Mutating a minibinder against a PemK/MazF family toxin

The starting design is an 84-residue helical minibinder that lays its fourth helix across a short helix and neighbouring loops of its target, a type II toxin-antitoxin system PemK/MazF family toxin from Chitinophagaceae. Every structure and effect described here is a computed prediction, not a measurement.

Target: MFSPRQIIYITPFYFKNGNTPKPKYLVVLANESNKTIVASLTTRTNHVPSFVNKSHGCINIDDRCYNAYVFDPGKIIGDAGFFFPDPRPTFIYGNEVDDFDVTTLESVYPIEGVDYEIKDTLKQDEYESLIKCLQASRSVKRKIKKLLSNL

Starting design: MSLLEFHLELFRKYVPKLPEEHKRLGEEIARNVVRRDPELAKRLEEEYKEATLSGSPAAEKEVIKEFFAAIRVGFVNELYKRQQ

Here is the predicted structure of the unmutated complex.
């Protein structure tokens, strides 16, 4: 169903905590042990330390347990030319990286074109930078760090 | 034919490749929606027929999204519970 490096737009995304569903961009990080690891994307900056330079790439501040990957507005990050349409930077926060059983994803989002759209495939060098950023993180969940260590 | 049969056929049409237990769960929840809120179920059937008559794939996709929204919360909550 989902493959590593895919950029997916889900309408709507259903949160595990029961928050109101809303449209979300996701990046597929890996398929490991019958789980799909995904990173949700947000332009929200409420928790970004004020001293942080929000430049494209990895932000990892171990003494704050802060980890994020930043996509500059308008930068082409997909093999087919995808860039995020928002004029603000887009973030992946390490503490919000999550895993789902593959069968759960297939059941919740069964229909391409209805439940989700595959927008592009993240460029290989971008994907590698993102994975290295998350592998170095102290804020990514321990379970997910183990799954990512097999990459 | 029946309101219930309509909703079960629509669910099966749009989720043909699920594990059998997830199909049964989705069908059970669809039955509960039809039983507990038959006015909603009737509106969804009417909207689907109108979208189909219009010949617009976009209109049809919107009604399918609404149909899944009517059953999706209970379905998703149960699947997330089973993942744990």
């Amino acid at each position: 169903m989902f493959s590593p490096r895919q950029i997916i737009y889900i309408t709507p995304f259903y949160f595990k905590n029961g928050n109101t569903p809303k449209p979300k961009y996701l990046v597929v990080l890996a398929n490991e042990s019958n789980k799909t690891i995904v990173a949700s994307l947000t332009t929200r900056t409420n928790h970004v330390p004020s001293f942080v330079n929000k430049s494209h790439g990895c932000i990892n501040i171990d003494d704050r347990c802060y980890n994020a990957y930043v996509f500059d507005p308008g930068k082409i990050i997909g093999d087919a030319g995808f860039f995020f349409p928002d004029p603000r930077p887009t973030f992946i926060y390490g503490n919000e990286v999550d895993d789902f059983d593959v069968t759960t994803l297939e059941s919740v989002y069964p229909i391409e074109g209805v439940d989700y759209e595959i927008k592009d495939t993240l460029k290989q060098d971008e994907y590698e930078s993102l994975i290295k950023c998350l592998q170095a993180s102290r804020s990514v969940k321990r379970k997910i760090k183990k799954l990512l260590s097999n990459l | 034919m029946s309101l219930l049969e309509f909703h079960l056929e629509l669910f099966r049409k749009y989720v043909p490749k699920l594990p059998e237990e997830h199909k049964r769960l989705g069908e059970e929840i669809a039955r509960n929606v039809v039983r507990r809120d038959p006015e909603l179920a009737k509106r969804l059937e009417e909207e689907y027929k109108e979208a189909t008559l219009s010949g617009s794939p976009a209109a049809e996709k919107e009604v399918i999204k609404e149909f899944f929204a009517a059953i999706r919360v209970g379905f998703v909550n149960e699947l997330y519970k089973r993942q744990q």

Along that fourth helix, binder Phe68 rests on target Ile111, Arg72 forms a salt bridge with target Asp115, and Tyr80 lies among target Tyr14, Phe15, Lys16, Phe100 and Thr104. Both chains have a Tyr14. Mutations are always in the binder, and each candidate is compared with its parent, the best design so far.

1. What happens with Tyr14 to Lys, Phe75 to Tyr and Tyr80 to Ser? Result: the modelled interaction gets weaker. The original rings touch target Ile111, Ser107 and the Phe100 patch, respectively. Losing two of them plausibly removes useful packing, but the candidate has no reliable pose to inspect.

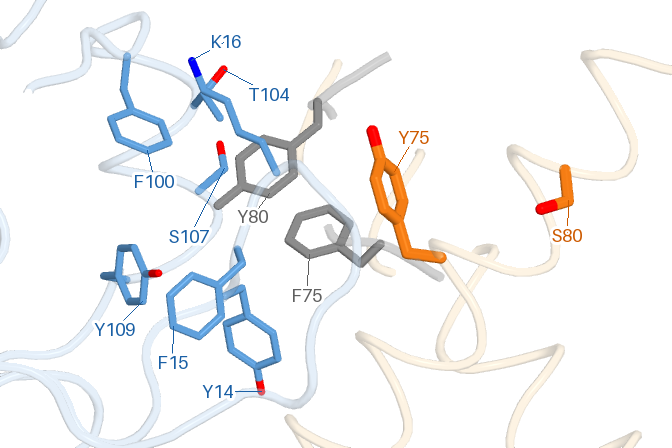
Tyr80 to Ser and Phe75 to Tyr, overlaid on the parent's pose near target Phe100 and Ser107, with old side chains gray, new ones orange and target residues blue. The close-ups each come from a single predicted structure, whose polar contacts are dashed; the discussion ignores those that don't recur across predictions.

2. How do His22 to Gln and Tyr80 to Gln fare? Result: they weaken the modelled interaction. In the parent, His22 hydrogen-bonds to target Ser107, and Tyr80 to the backbone of target Tyr14. Glutamine can also form hydrogen bonds, but the placement is too uncertain to show any.

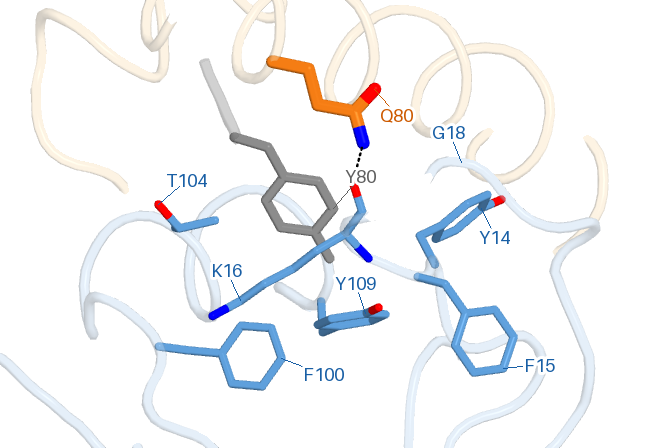
Tyr80 to Gln, near target Tyr14, Lys16 and Phe100.

3. What about Leu18 to Pro, Lys61 to Glu and Ala69 to Ile? Result: the modelled interaction is weaker, with no dependable pose. Proline may distort the loop that meets target Ser107, while glutamate reverses a charge beside target Val114 and isoleucine adds bulk near target Tyr14. Any could be responsible.

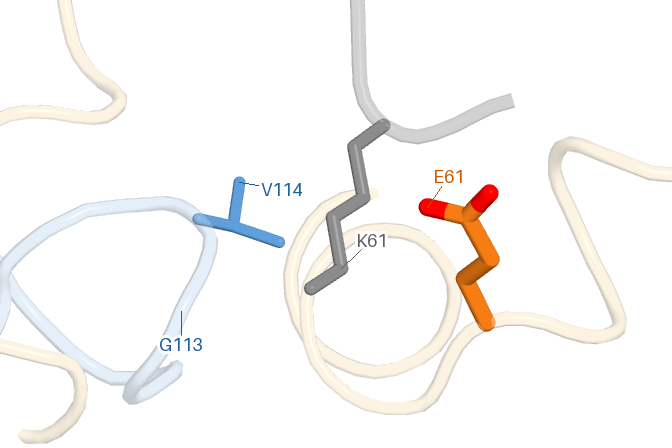
Lys61 to Glu, overlaid on the parent's pose beside target Gly113 and Val114.

4. What follows from Tyr80 to Ile and Lys81 to Tyr? Result: the modelled interaction gets much stronger, and this candidate becomes the parent. Ile80 gives up the tyrosine's hydrogen bond but still packs against target Lys16, Phe100 and Thr104. Tyr81 reaches target Gly18, whereas lysine has no steady partner. A compact hydrophobic group may suit the patch, and glycine leaves backbone exposed for a ring to cover, though neither mutation is tested alone. Elsewhere, the binder gains contacts with target Glu106 and Pro110 and a hydrogen bond to Thr103, while binder Gln83 releases target Phe100 and Asp101.

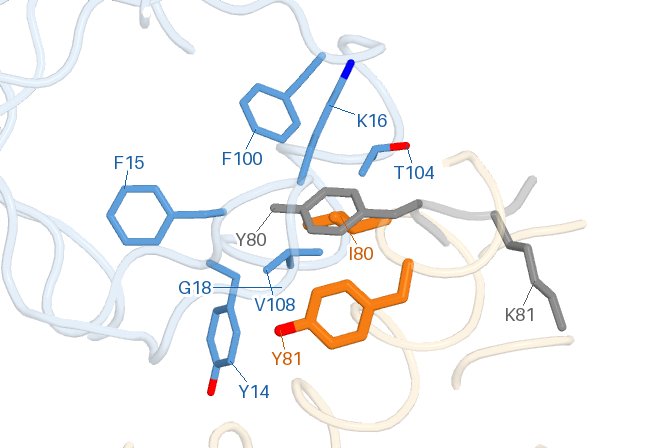
Tyr80 to Ile and Lys81 to Tyr, with target Lys16, Gly18, Phe100 and Thr104.

5. What do Pro19 to Leu and Phe75 to Trp do? Result: a much weaker modelled interaction, with no trustworthy placement. The parent's residues touch target Thr103 and Ser107. Tryptophan may be too bulky against that helix, although the loop change could also contribute.

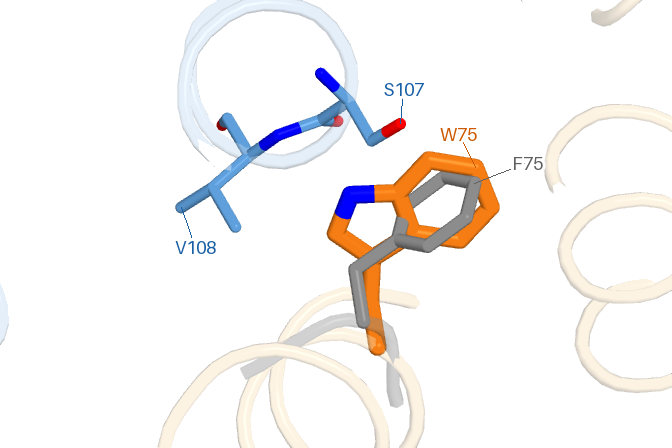
Phe75 to Trp, beside target Ser107 and Val108.

6. How about Lys65 to Arg, Arg72 to Lys and Tyr81 to Phe? Result: the modelled interaction weakens. Positions 65 and 81 keep their partners, and Lys72 retains the salt bridge to target Asp115. However, its hydrogen bond to the backbone of target Val108 disappears, suggesting that arginine offers more than charge. Ile80 also loses target Phe100.

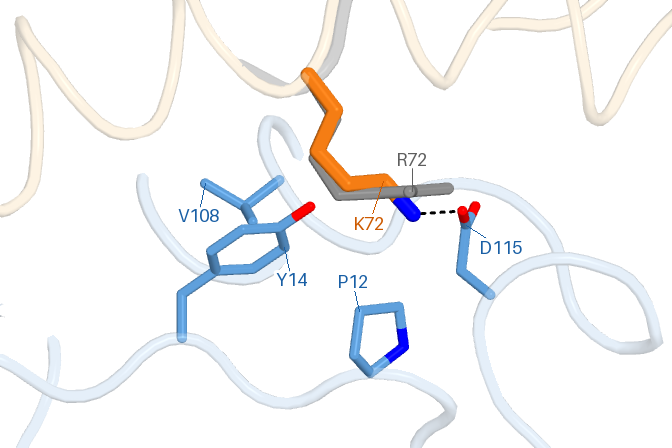
Arg72 to Lys, with target Tyr14, Val108 and Asp115.

7. What comes of Pro19 to Asp, Leu79 to Phe and Tyr81 to Asn? Result: the modelled interaction gets far weaker. The replaced residues cover target Thr103, Thr104 and Gly18. Asparagine offers less packing surface and phenylalanine needs more room, but without a reliable pose these explanations are guesses.

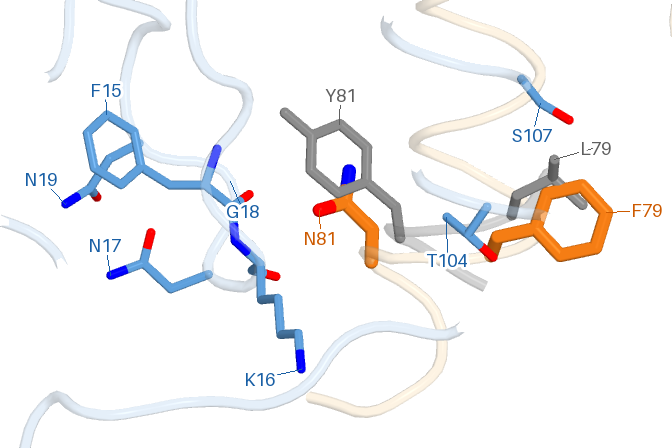
Tyr81 to Asn and Leu79 to Phe, near target Gly18 and Thr104.

8. Where do Tyr14 to Arg and Ile64 to Leu lead? Result: to a much weaker modelled interaction. Arg14 still meets target Ile111, but Leu64 only grazes target Val114, and Ile80 loses target Phe100. A charged side chain may be a poor substitute for a ring against hydrophobic Ile111.

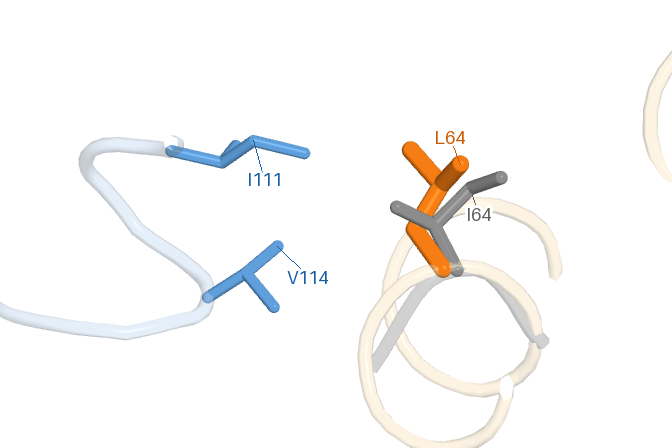
Ile64 to Leu, beside target Ile111 and Val114.

9. What happens with Leu18 to Met and Phe68 to Tyr? Result: the modelled interaction gets weaker. Met18 keeps target Ser107 but loses Glu106. Tyr68 gains a hydrogen bond to the backbone of target Ser107 and loses Ile111. The new bond may not repay the lost packing.

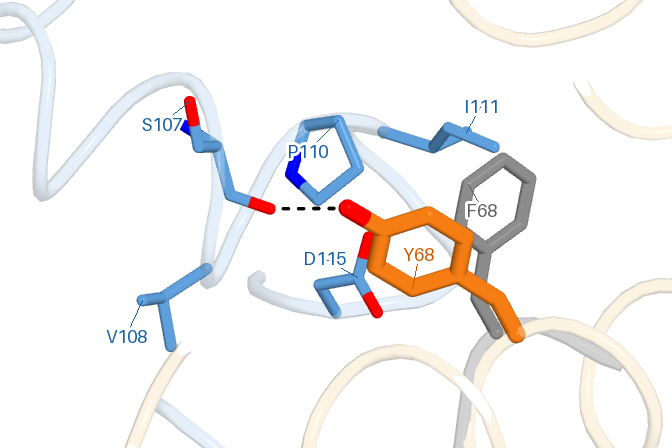
Phe68 to Tyr, with target Ser107, Pro110 and Ile111.

10. How do Tyr14 to Asn, Arg72 to Thr and Tyr81 to Trp fare? Result: the modelled interaction weakens sharply, and the pose is uncertain. Short, neutral threonine cannot reproduce the salt bridge to target Asp115. That is one likely cost, alongside changes to the rings covering target Ile111 and Gly18.

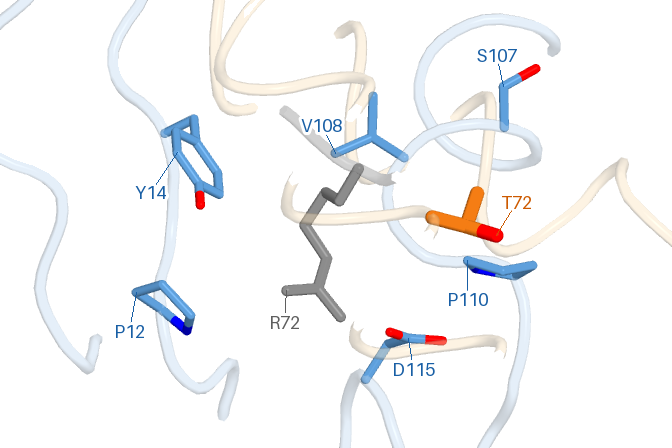
Arg72 to Thr, overlaid on the parent's pose near target Tyr14, Val108 and Asp115.

11. What about Phe75 to Ser and Ile80 to Ser? Result: the modelled interaction is much weaker, and the binder cannot be placed with confidence. Small, polar serines probably leave too little surface against target Ser107 and the patch formed by Lys16, Phe100 and Thr104.

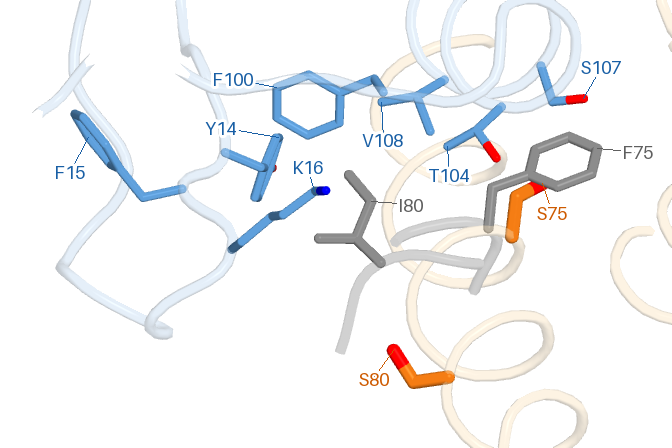
Ile80 to Ser and Phe75 to Ser, overlaid on the parent's pose near target Phe100, Thr104 and Ser107.

12. What do Tyr14 to Ser, Phe68 to Val and Ile80 to Leu do? Result: they greatly weaken the modelled interaction. Ser14 scarcely reaches target Ile111, while Val68 keeps both its partners with a smaller side chain. Leu80 trades target Thr104 for target Tyr14. Thinner coverage of Ile111 is a plausible cause.

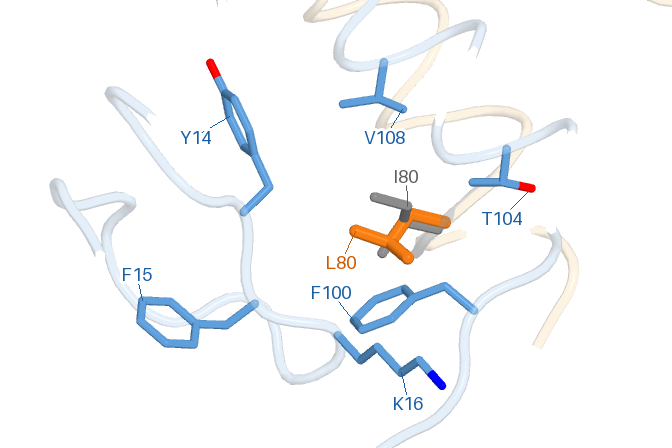
Ile80 to Leu, among target Tyr14, Lys16, Phe100 and Thr104.

13. What follows from Leu18 to Phe and Val73 to Leu? Result: the modelled interaction gets much weaker. Phe18 adds target Pro110, and Leu73 settles against target Tyr14. Yet binder Val15 loses Pro110 and Ile80 loses target Phe100, so the extra bulk may displace existing contacts.

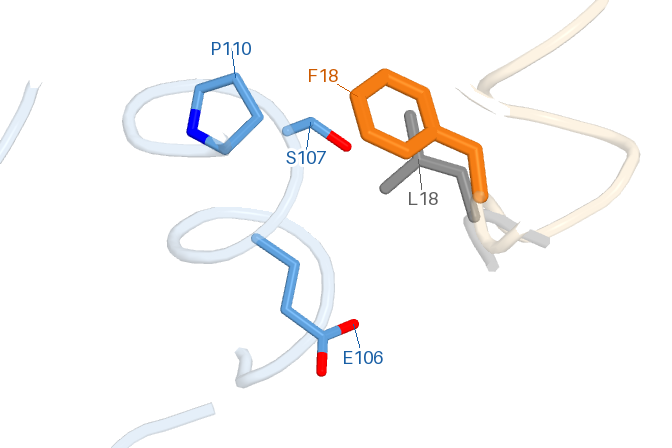
Leu18 to Phe, with target Glu106, Ser107 and Pro110.

14. How about Ala41 to Phe, Glu62 to Ala and Ile64 to Leu? Result: the modelled interaction strengthens, and all three carry forward. The contacts do not explain why: positions 41 and 62 have no steady target partner, position 64 stays on target Val114, and binder His22 loses its hydrogen bond to target Thr103. Leu64 being tolerated here points to Arg14 as the likelier problem in candidate 8.

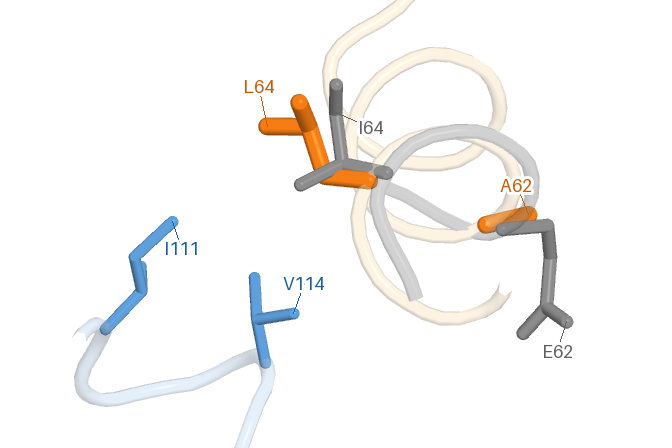
Ile64 to Leu and Glu62 to Ala, with target Ile111 and Val114.

15. What comes of Lys61 to Arg and Arg82 to Lys? Result: a stronger modelled interaction, making this the new parent. Lys61 only brushes target Gly113 and Val114, whereas Arg61 packs against Val114. Position 82 has no steady contact either way, so the longer reach at 61 is a possible, though unisolated, explanation.

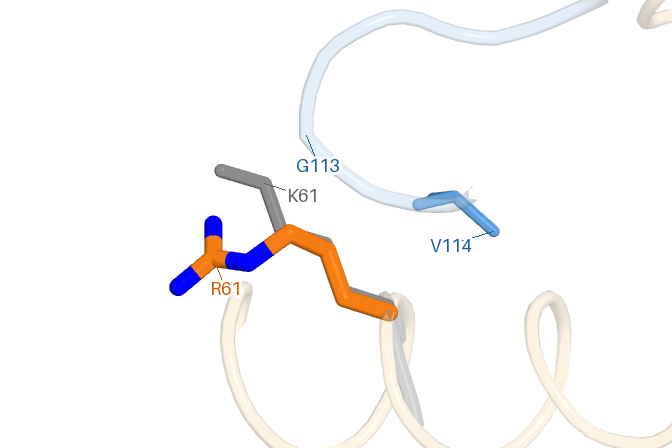
Lys61 to Arg, beside target Gly113 and Val114.

16. What happens with Arg61 to Lys and Tyr81 to Lys? Result: the modelled interaction becomes far weaker. Lys61 still contacts target Val114, but Lys81 loses target Gly18. This fits a useful role for the ring at 81, although both reversions may matter.

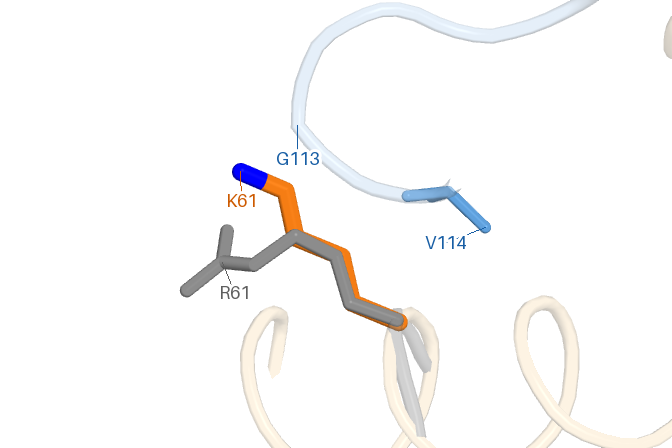
Arg61 to Lys, beside target Gly113 and Val114.

17. How do Lys17 to Asn, Pro19 to Val and Phe75 to Leu fare? Result: the modelled interaction is essentially unchanged, and the parent stays. Position 17 remains without a steady partner, Val19 keeps target Thr103, and Leu75 only skims target Ser107 and Val108. New contacts may compensate: binder His22 meets target Ser107, and Lys65 packs against target Val114 and hydrogen-bonds to its backbone.

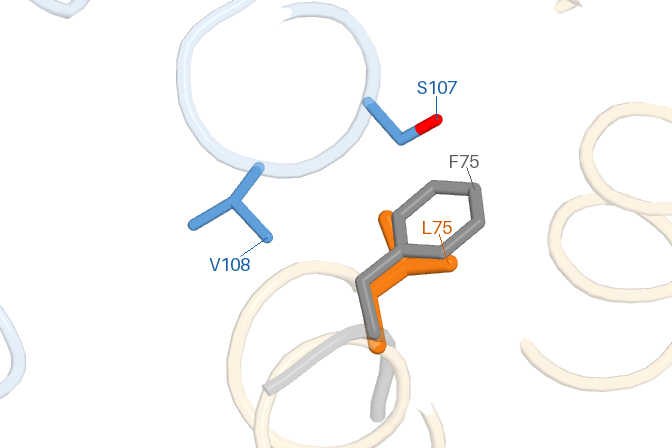
Phe75 to Leu, near target Ser107 and Val108.

The best design is candidate 15, whose modelled interaction is much stronger than the starting design's. It carries Ala41 to Phe, Lys61 to Arg, Glu62 to Ala, Ile64 to Leu, Tyr80 to Ile, Lys81 to Tyr and Arg82 to Lys.

Final design: MSLLEFHLELFRKYVPKLPEEHKRLGEEIARNVVRRDPELFKRLEEEYKEATLSGSPAAERAVLKEFFAAIRVGFVNELIYKQQ

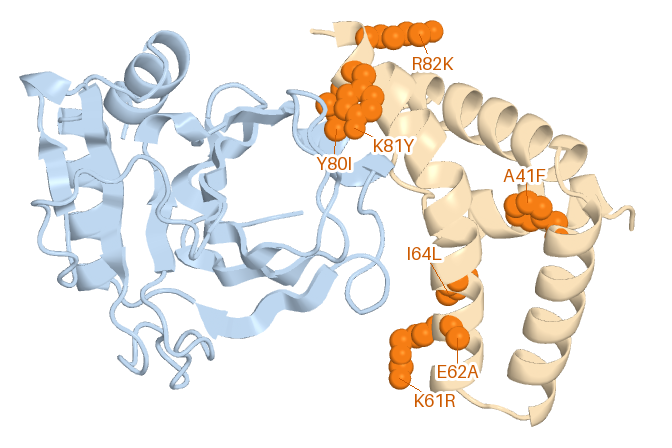
The final complex, with the target pale blue, the binder pale orange and side chains that differ from the start as orange spheres.

What does this target want? Because mutations come in groups, individual preferences are inferences. Along the binder's fourth helix, the predictions favor arginine at 72, pairing with target Asp115 and the backbone of Val108; a compact hydrophobic isoleucine at 80, against target Lys16, Phe100 and Thr104; and tyrosine at 81, over target Gly18. They also favor binder Tyr14 and Phe68 as aromatic cover for target Ile111, Leu18 against the target helix, and Arg61 and Leu64 beside target Val114.

The predictions disfavor candidates with small polar residues at binder positions 14 or 80, shorter side chains at 72, or extra bulk at 18 or 75. A new hydrogen bond or contact is no guarantee of a stronger modelled interaction when existing packing is lost along the way.